# Mutating a minibinder against a ribonuclease P protein

The target is the ribonuclease P protein component from Mycoplasma genitalium.

Target sequence: MLNSRFPVSVKKSHSLRERKVFTTILQSKTRFFGTFINAYFIKNNHSTWRVAISIAKTKYKLAVQRNLIKRQIRSIFQQISNNLEPWDILVIVNKGFIELTFKEKQKLFLQLLKRIKEVDAYQTSANK

Starting binder: MNAEINRFLRGHGIPLEDDVLSPAQHIKIFGNVLENYQDMIEEAAGEDDELVELAEEAYAETKAIFQEVLAILAQ

Predicted complex (target, then binder):
Amino acid sequence: MLNSRFPVSVKKSHSLRERKVFTTILQSKTRFFGTFINAYFIKNNHSTWRVAISIAKTKYKLAVQRNLIKRQIRSIFQQISNNLEPWDILVIVNKGFIELTFKEKQKLFLQLLKRIKEVDAYQTSANK
Amino acid sequence: MNAEINRFLRGHGIPLEDDVLSPAQHIKIFGNVLENYQDMIEEAAGEDDELVELAEEAYAETKAIFQEVLAILAQ
Repeated sequence: MLNSRFPVSVKKSHSLRERKVFTTILQSKTRFFGTFINAYFIKNNHSTWRVAISIAKTKYKLAVQRNLIKRQIRSIFQQISNNLEPWDILVIVNKGFIELTFKEKQKLFLQLLKRIKEVDAYQTSANK
Repeated sequence: MNAEINRFLRGHGIPLEDDVLSPAQHIKIFGNVLENYQDMIEEAAGEDDELVELAEEAYAETKAIFQEVLAILAQ
């Protein structure tokens, strides 16, 4: 592995595919802003939800930390998303997230899922 | 105050994590969003001009929205 200040070219190639999804979702007006996470979401044409997790190296310098946070978030989604909704979700992790208890982390994502459903229903029923 | 902010944000498609937030929580949340766009710009600079442009647009849009939220909070 190259040192942490150089992105590996394999990651850059995958980032173009992830950045295309990231760019598409970022242009979306369906957003959720919170203290410890921000999220952008859009419906997809697949049979299941998909999540992408973005963690800035300026906030979590160690790859071990970023991988741990990703594992925690995936685990939480599996626990709280019994119903399959076909959303693509980009989660951006803010400073302070790693300090939260598991219950507090779980609550954040329950709030996110609730908001996704509310925003979809609102936009369907109203145009303003 | 929260109802007016929520109605304004709903019109922009930006629901916050809670419908009842303190002024300090609003400032923290919008500060985080602006910082995240700055991080995106810094990381993508010289690598992905499309992402830089989109993040700059998102930053400017969010800053304008935040200014309006601040105006509501100052009432």

All structures and binding outcomes here are predicted by computer rather than measured.

## The loop and the helical face

Q: What do Asp19→Gln and Asn36→Val do to the starting binder? Its loop residue Asp19 forms a salt bridge with target Arg115, while Asn36 in helix 2 hydrogen-bonds to target Lys59 and Asn94 and touches target Ile92.

A: Predicted affinity is lower, so the starting design stays. Val36 keeps only the contact with target Ile92, and Gln19 has no steady partner. Lost polar contacts probably matter, since valine's side chain cannot form hydrogen bonds.

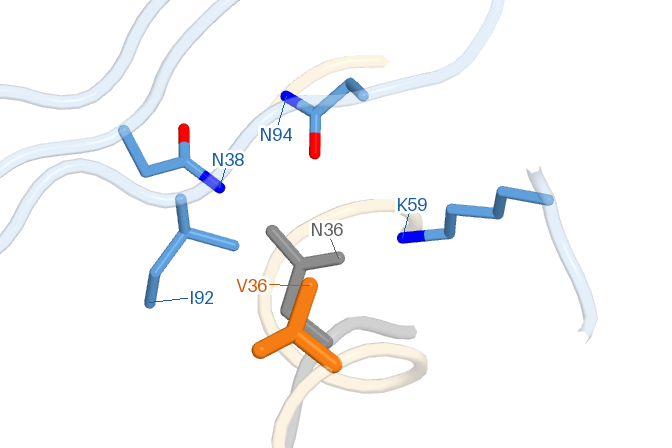
Asn36→Val, with the old side chain gray, the new one orange, and target Asn38, Lys59, Ile92 and Asn94 blue. Only one of the repeated predictions is pictured each time, with dashes for its possible hydrogen bonds; a bond that most other predictions lack is treated as absent in the text.

Q: How does the binder fare with Asp18→Tyr and Val33→Tyr? Asp18, in the loop, grazes target Arg115, and Val33 in helix 2 rests on target Phe33.

A: This mutant is predicted to bind far worse and is dropped. It cannot be placed reliably on the target, so no contacts explain the result, though tyrosine may be too large for valine's space.

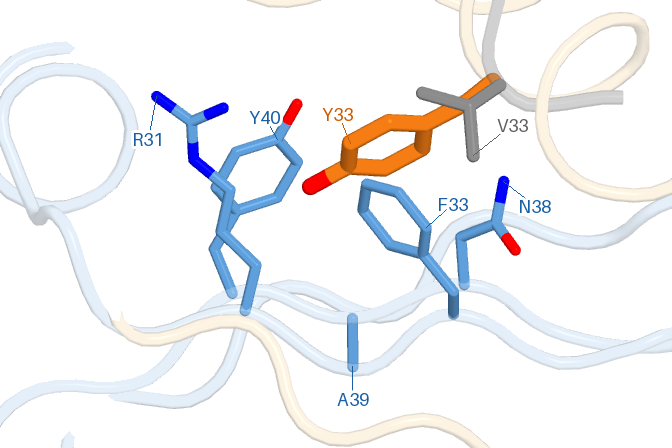
Val33→Tyr beside target Arg31, Phe33 and Tyr40.

Q: What about Ala55→Arg and Glu61→Pro, both in helix 3? Ala55 has no steady contact, whereas Glu61 forms salt bridges with target Lys29 and Arg31.

A: Predicted affinity is much lower, and neither mutation is kept. The binder shifts, Arg55 meets target Phe22, and both salt bridges disappear. Proline may also distort the helix, but the two mutations' effects cannot be separated.

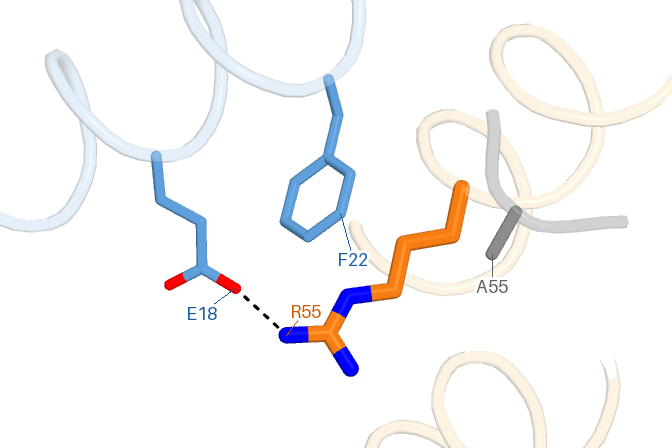
Ala55→Arg near target Glu18 and Phe22, with the old binder overlaid on the new pose.

Q: What follows from Arg10→Pro and Glu17→Leu? Arg10 in helix 1 has no lasting partner. Glu17, in the loop, lies against target Phe32, Gly34 and Thr35, hydrogen-bonds to that threonine, and pairs backbones with target Phe33.

A: The mutant is predicted to bind worse and is set aside. Leu17 holds none of glutamate's contacts, and Pro10 only brushes target Arg31. The lost hydrogen bonds are a plausible cause, as is proline straining helix 1.

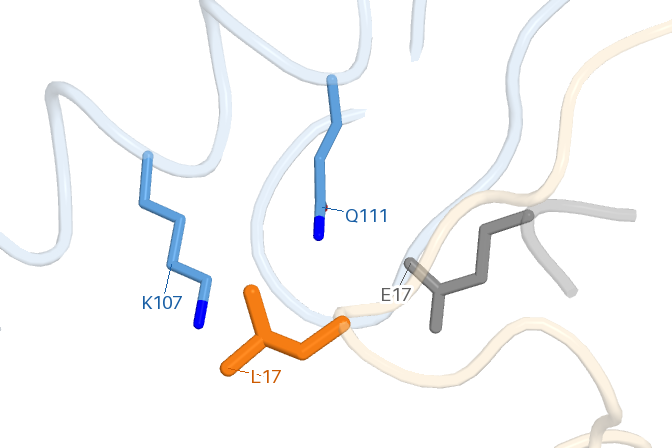
Glu17→Leu with target Lys107 and Gln111, the old binder superimposed on the new pose.

Q: How do Asn32→Leu and Ala58→Leu affect binding? Asn32 in helix 2 hydrogen-bonds to the backbone of target Thr35 and touches target Asn94. Ala58 in helix 3 makes no steady contact.

A: Predicted affinity is higher, making this the best design so far. Leu32 lies against target Thr35 and Asn94, and Leu58 reaches target Leu26, which binder Leu54 now touches too. Added hydrophobic packing probably helps, though either mutation could be responsible.

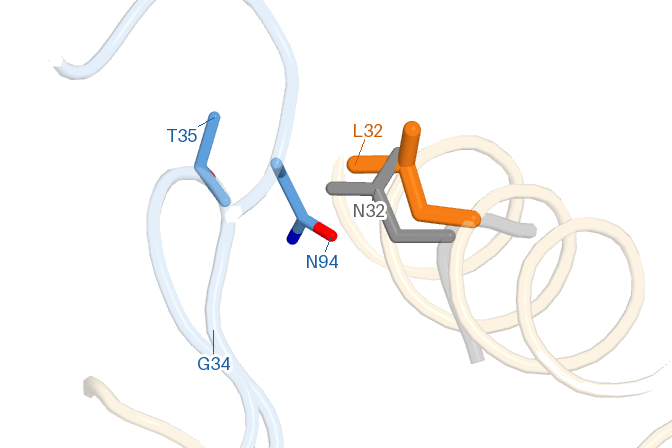
Asn32→Leu next to target Gly34, Thr35 and Asn94.

## The strand and helix 2

Q: With Leu32 and Leu58 carried forward, what do Leu16→Asn and Tyr37→Ala do? Leu16, on the binder's strand, touches target Phe33. Tyr37 in helix 2 leans on target Tyr40 and hydrogen-bonds to it.

A: The mutant is predicted to bind far worse and is discarded. Neither new residue holds a contact, and binder Gly13 and Glu17 lose their backbone bonds to target Arg31 and Phe33. This suggests that a hydrophobic residue at position 16 helps seat the strand.

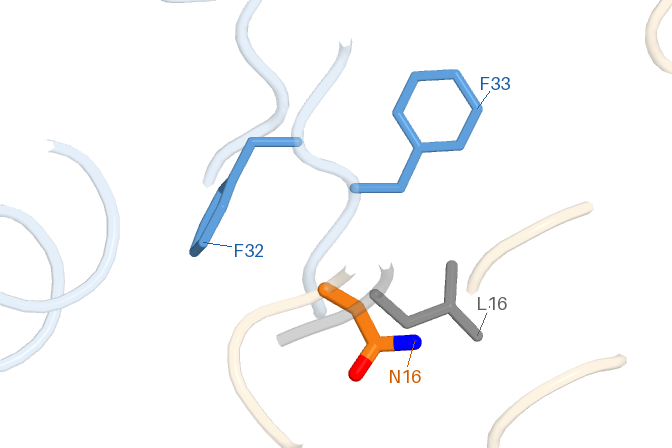
Leu16→Asn alongside target Phe32 and Phe33.

Q: What happens with Ile29→Ala and Asn36→His in helix 2? Ile29 covers target Phe33 and Gly34, while Asn36 contacts target Lys59, Ile92 and Asn94.

A: Predicted affinity is far lower, leaving the best design so far unchanged. The modelled complex is too uncertain to interpret. Alanine may leave a hydrophobic gap, and histidine may fit poorly in a site that holds a smaller polar group.

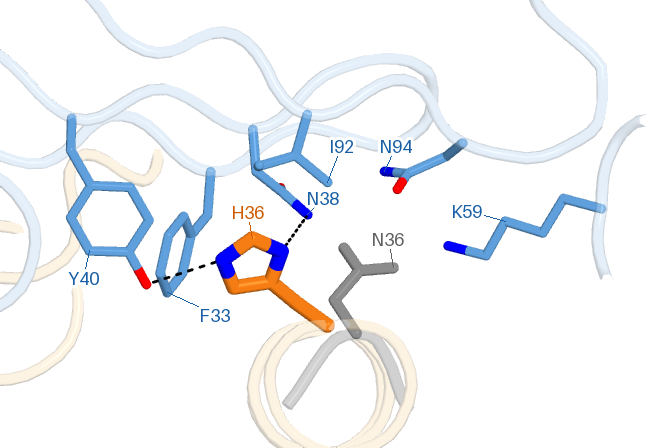
Asn36→His among target Asn38, Lys59, Ile92 and Asn94.

Q: What comes of Pro15→Tyr and Asn36→Asp? Pro15, on the strand, touches target Arg115, and Asn36 hydrogen-bonds to target Lys59 and Asn94.

A: This mutant is predicted to bind far better and becomes the best design so far. Tyr15 pairs its backbone with target Arg31 and Phe33 and lies against target Arg115 and Val119. Asp36 forms a salt bridge with target Lys59, which loses those to binder Glu35 and Asp39. Unlike proline, tyrosine has a backbone NH to donate, which may improve strand pairing while its ring adds packing.

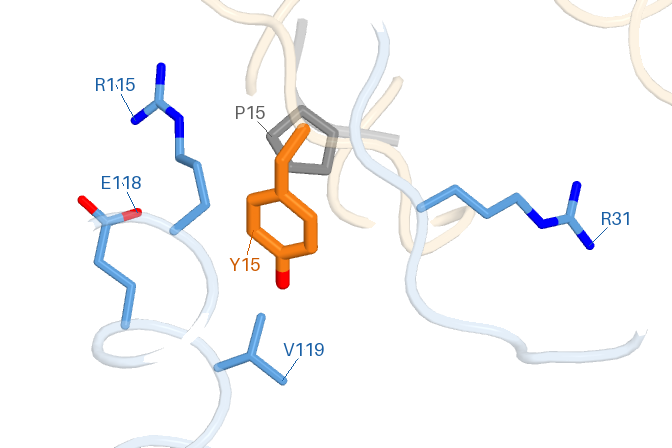
Pro15→Tyr with target Arg31, Arg115, Glu118 and Val119.

Q: With Tyr15 and Asp36 now in place, how do Ile29→Tyr and Met40→Trp fare? In helix 2, Ile29 sits on target Phe33 and Gly34, and Met40 on target Leu26.

A: Predicted affinity is lower, so both are left behind. Tyr29 extends to target Thr35, and Trp40 spreads over target Phe22, Leu26, Tyr40 and Ile92. However, binder Glu17 loses a hydrogen bond to target Thr35. The larger rings may disturb their neighbors more than their extra contacts repay.

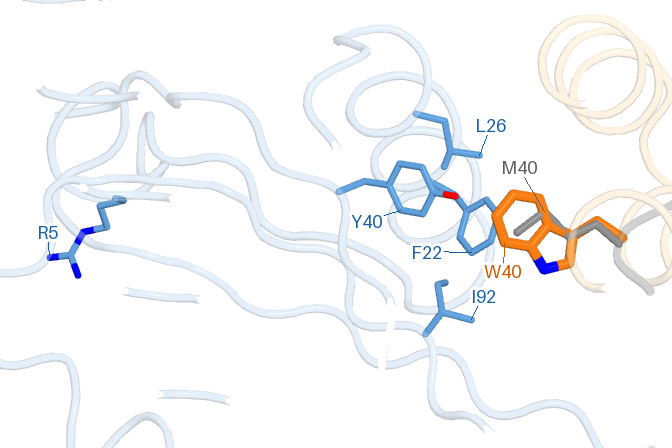
Met40→Trp amid target Phe22, Leu26, Tyr40 and Ile92.

Q: What is the effect of Phe30→Tyr and Ala44→Ser, also in helix 2? Phe30 touches target Phe33, and Ala44 has no regular partner.

A: Predicted binding is about the same, and the mutant is not adopted. Neither new residue holds a target contact, but binder Phe66 now meets target Phe33, perhaps making up for the loss.

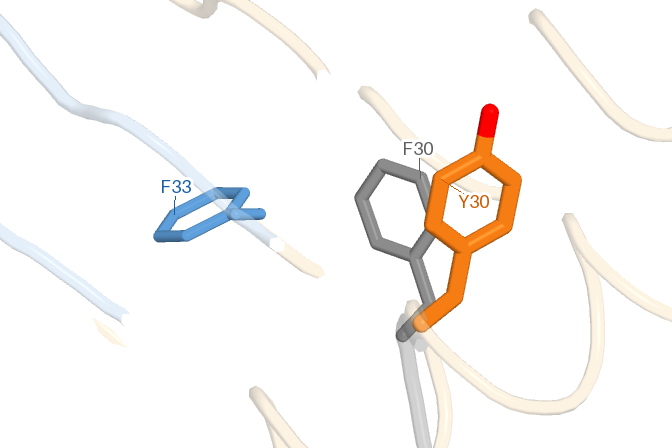
Phe30→Tyr near target Phe33.

Q: How does the design respond to Tyr15→Asp and Val33→Leu? Besides pairing backbones with the target, Tyr15 covers target Arg115 and Val119. Val33 touches target Phe33.

A: It is predicted to bind much worse, so Tyr15 and Val33 stay. The binder shifts, with Asp15 keeping the backbone bonds but losing the ring's packing, and Leu33 still on target Phe33. Backbone pairing alone may be insufficient at position 15, or leucine may crowd position 33, as tyrosine might have.

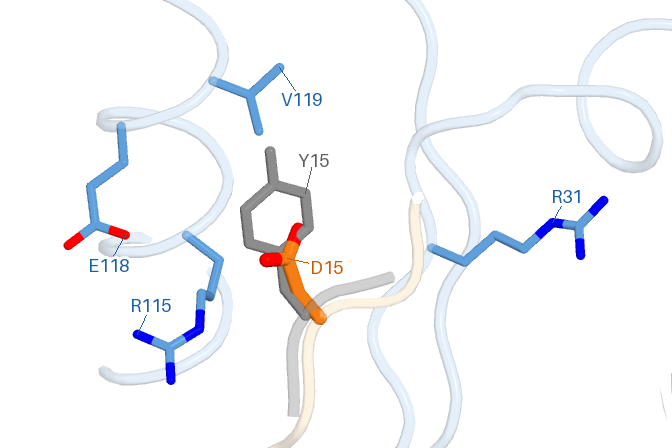
Tyr15→Asp with target Arg31, Arg115, Glu118 and Val119.

## Around target Lys59, Tyr40 and Phe22

Q: What do Asp36→Asn and Thr62→Val change? Asp36 pairs with the charge of target Lys59, and Thr62 in helix 3 skims target Arg31 and Phe33.

A: Predicted affinity hardly moves, and the best design so far stands. Asn36 regains hydrogen bonds to target Lys59 and Asn94, while Val62 settles on target Phe33. Unless valine masks a loss, either residue suits position 36, which points to Tyr15 as the main source of the earlier gain.

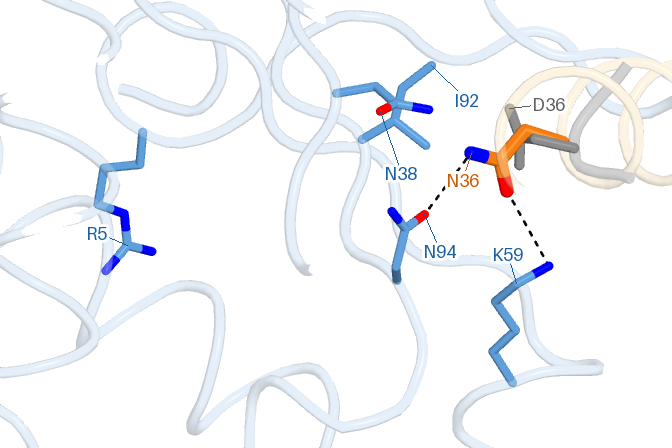
Asp36→Asn beside target Lys59, Ile92 and Asn94.

Q: What about Glu17→Ile with Tyr37→Asp? Glu17 hydrogen-bonds to target Thr35 and, through its backbone, to target Phe33 and Gln111. Tyr37 engages target Tyr40.

A: The mutant is predicted to bind worse and is not kept. Ile17 retains those backbone bonds and reaches target Ile37 and Leu112, but loses target Thr35. Asp37 trades target Tyr40 for a salt bridge with target Arg31. As with leucine, a nonpolar side chain at position 17 seems a poor substitute for glutamate, although Asp37 may share the blame.

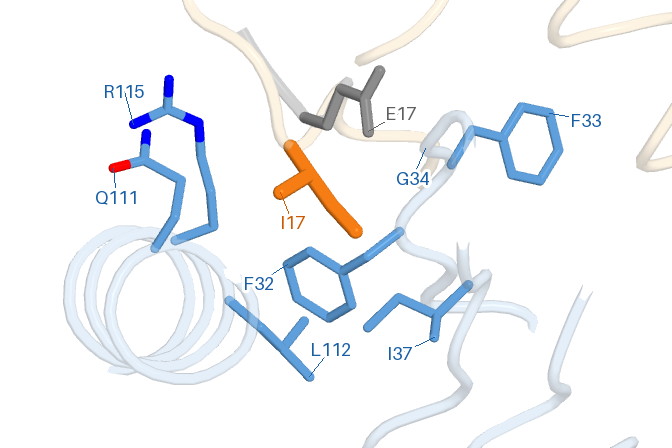
Glu17→Ile among target Phe32, Phe33, Ile37, Gln111 and Leu112.

Q: Where do Gly31→Glu and Met40→Leu in helix 2 lead? Gly31 has no steady target contact, while Met40 touches target Leu26.

A: Predicted affinity is essentially unchanged, and neither is carried forward. Glu31 finds no partner, and Leu40 rests on target Phe22 instead. One medium-sized hydrophobic side chain apparently serves as well as another here.

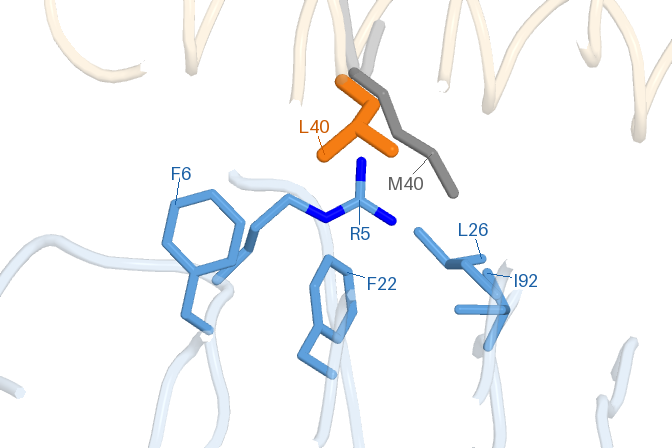
Met40→Leu near target Phe6, Phe22, Leu26 and Ile92.

Q: What results from Asp19→Ile and Tyr37→Thr? Asp19 makes a salt bridge with target Arg115, and Tyr37 touches and hydrogen-bonds to target Tyr40.

A: The mutant is predicted to bind about equally well, so the design stays as it is. Ile19 only grazes target Arg115, and Thr37 has no lasting contact. Both original interactions therefore look dispensable, suggesting that earlier losses involving these positions owe more to the accompanying mutations.

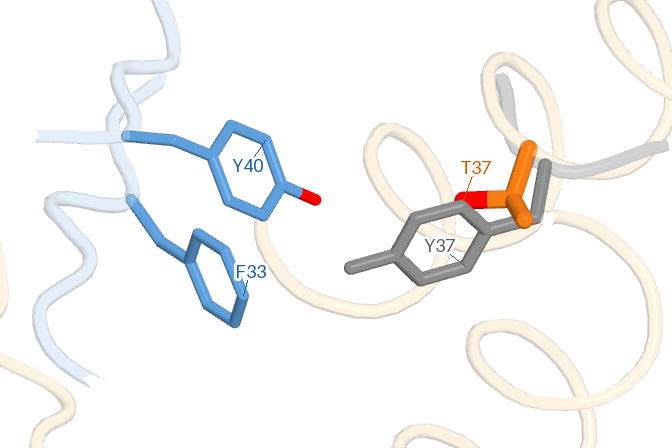
Tyr37→Thr beside target Phe33 and Tyr40.

Q: How does His12→Asn combine with Met40→Leu? His12 in helix 1 brushes target Lys29, and Met40 lies on target Leu26.

A: Predicted binding stays level, and the pair is not adopted. Asn12 makes a backbone hydrogen bond with target Arg31, seemingly to little effect. Leu40 again moves to target Phe22, consistent with an even exchange of hydrophobic contacts.

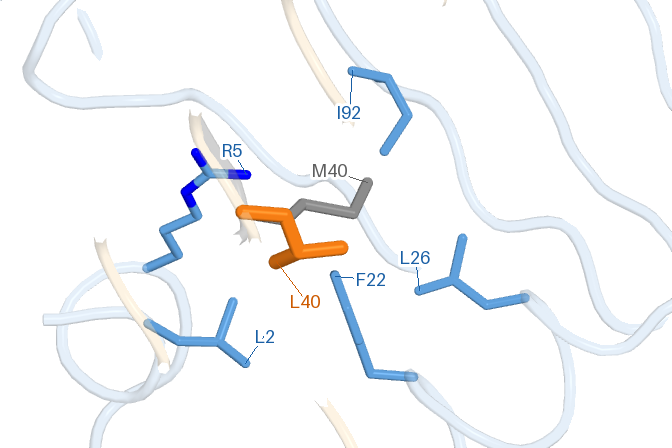
Met40→Leu with target Leu2, Phe22, Leu26 and Ile92.

## The whole interface

The best design overall carries Pro15→Tyr, Asn32→Leu, Asn36→Asp and Ala58→Leu. It is predicted to bind far better than the start, with a confidently modelled interface.

Final sequence: MNAEINRFLRGHGIYLEDDVLSPAQHIKIFGLVLEDYQDMIEEAAGEDDELVELAEELYAETKAIFQEVLAILAQ

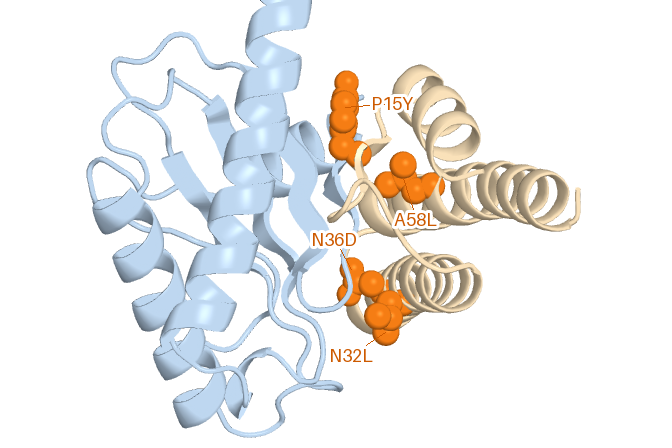
The final complex, with the target pale blue, the binder pale orange, and side chains that differ from the start as orange spheres.

The predictions favor a binder strand that pairs with the backbone of target Arg31 and Phe33. Because mutations come in pairs, individual preferences are inferred: tyrosine at binder position 15 to cover target Arg115 and Val119, a hydrophobic residue at 16, and glutamate at 17 to hydrogen-bond with target Thr35.

On the binder's helices, they favor Ile29 and Val33 against target Phe33, leucines at 32 and 58 against target Thr35 and Leu26, aspartate or asparagine at 36 facing target Lys59, and methionine or leucine at 40. Binder positions 19, 30 and 37 tolerate some change. The predictions argue against prolines within helices, large rings at 29, 33 or 40, and nonpolar side chains at 17 or 36.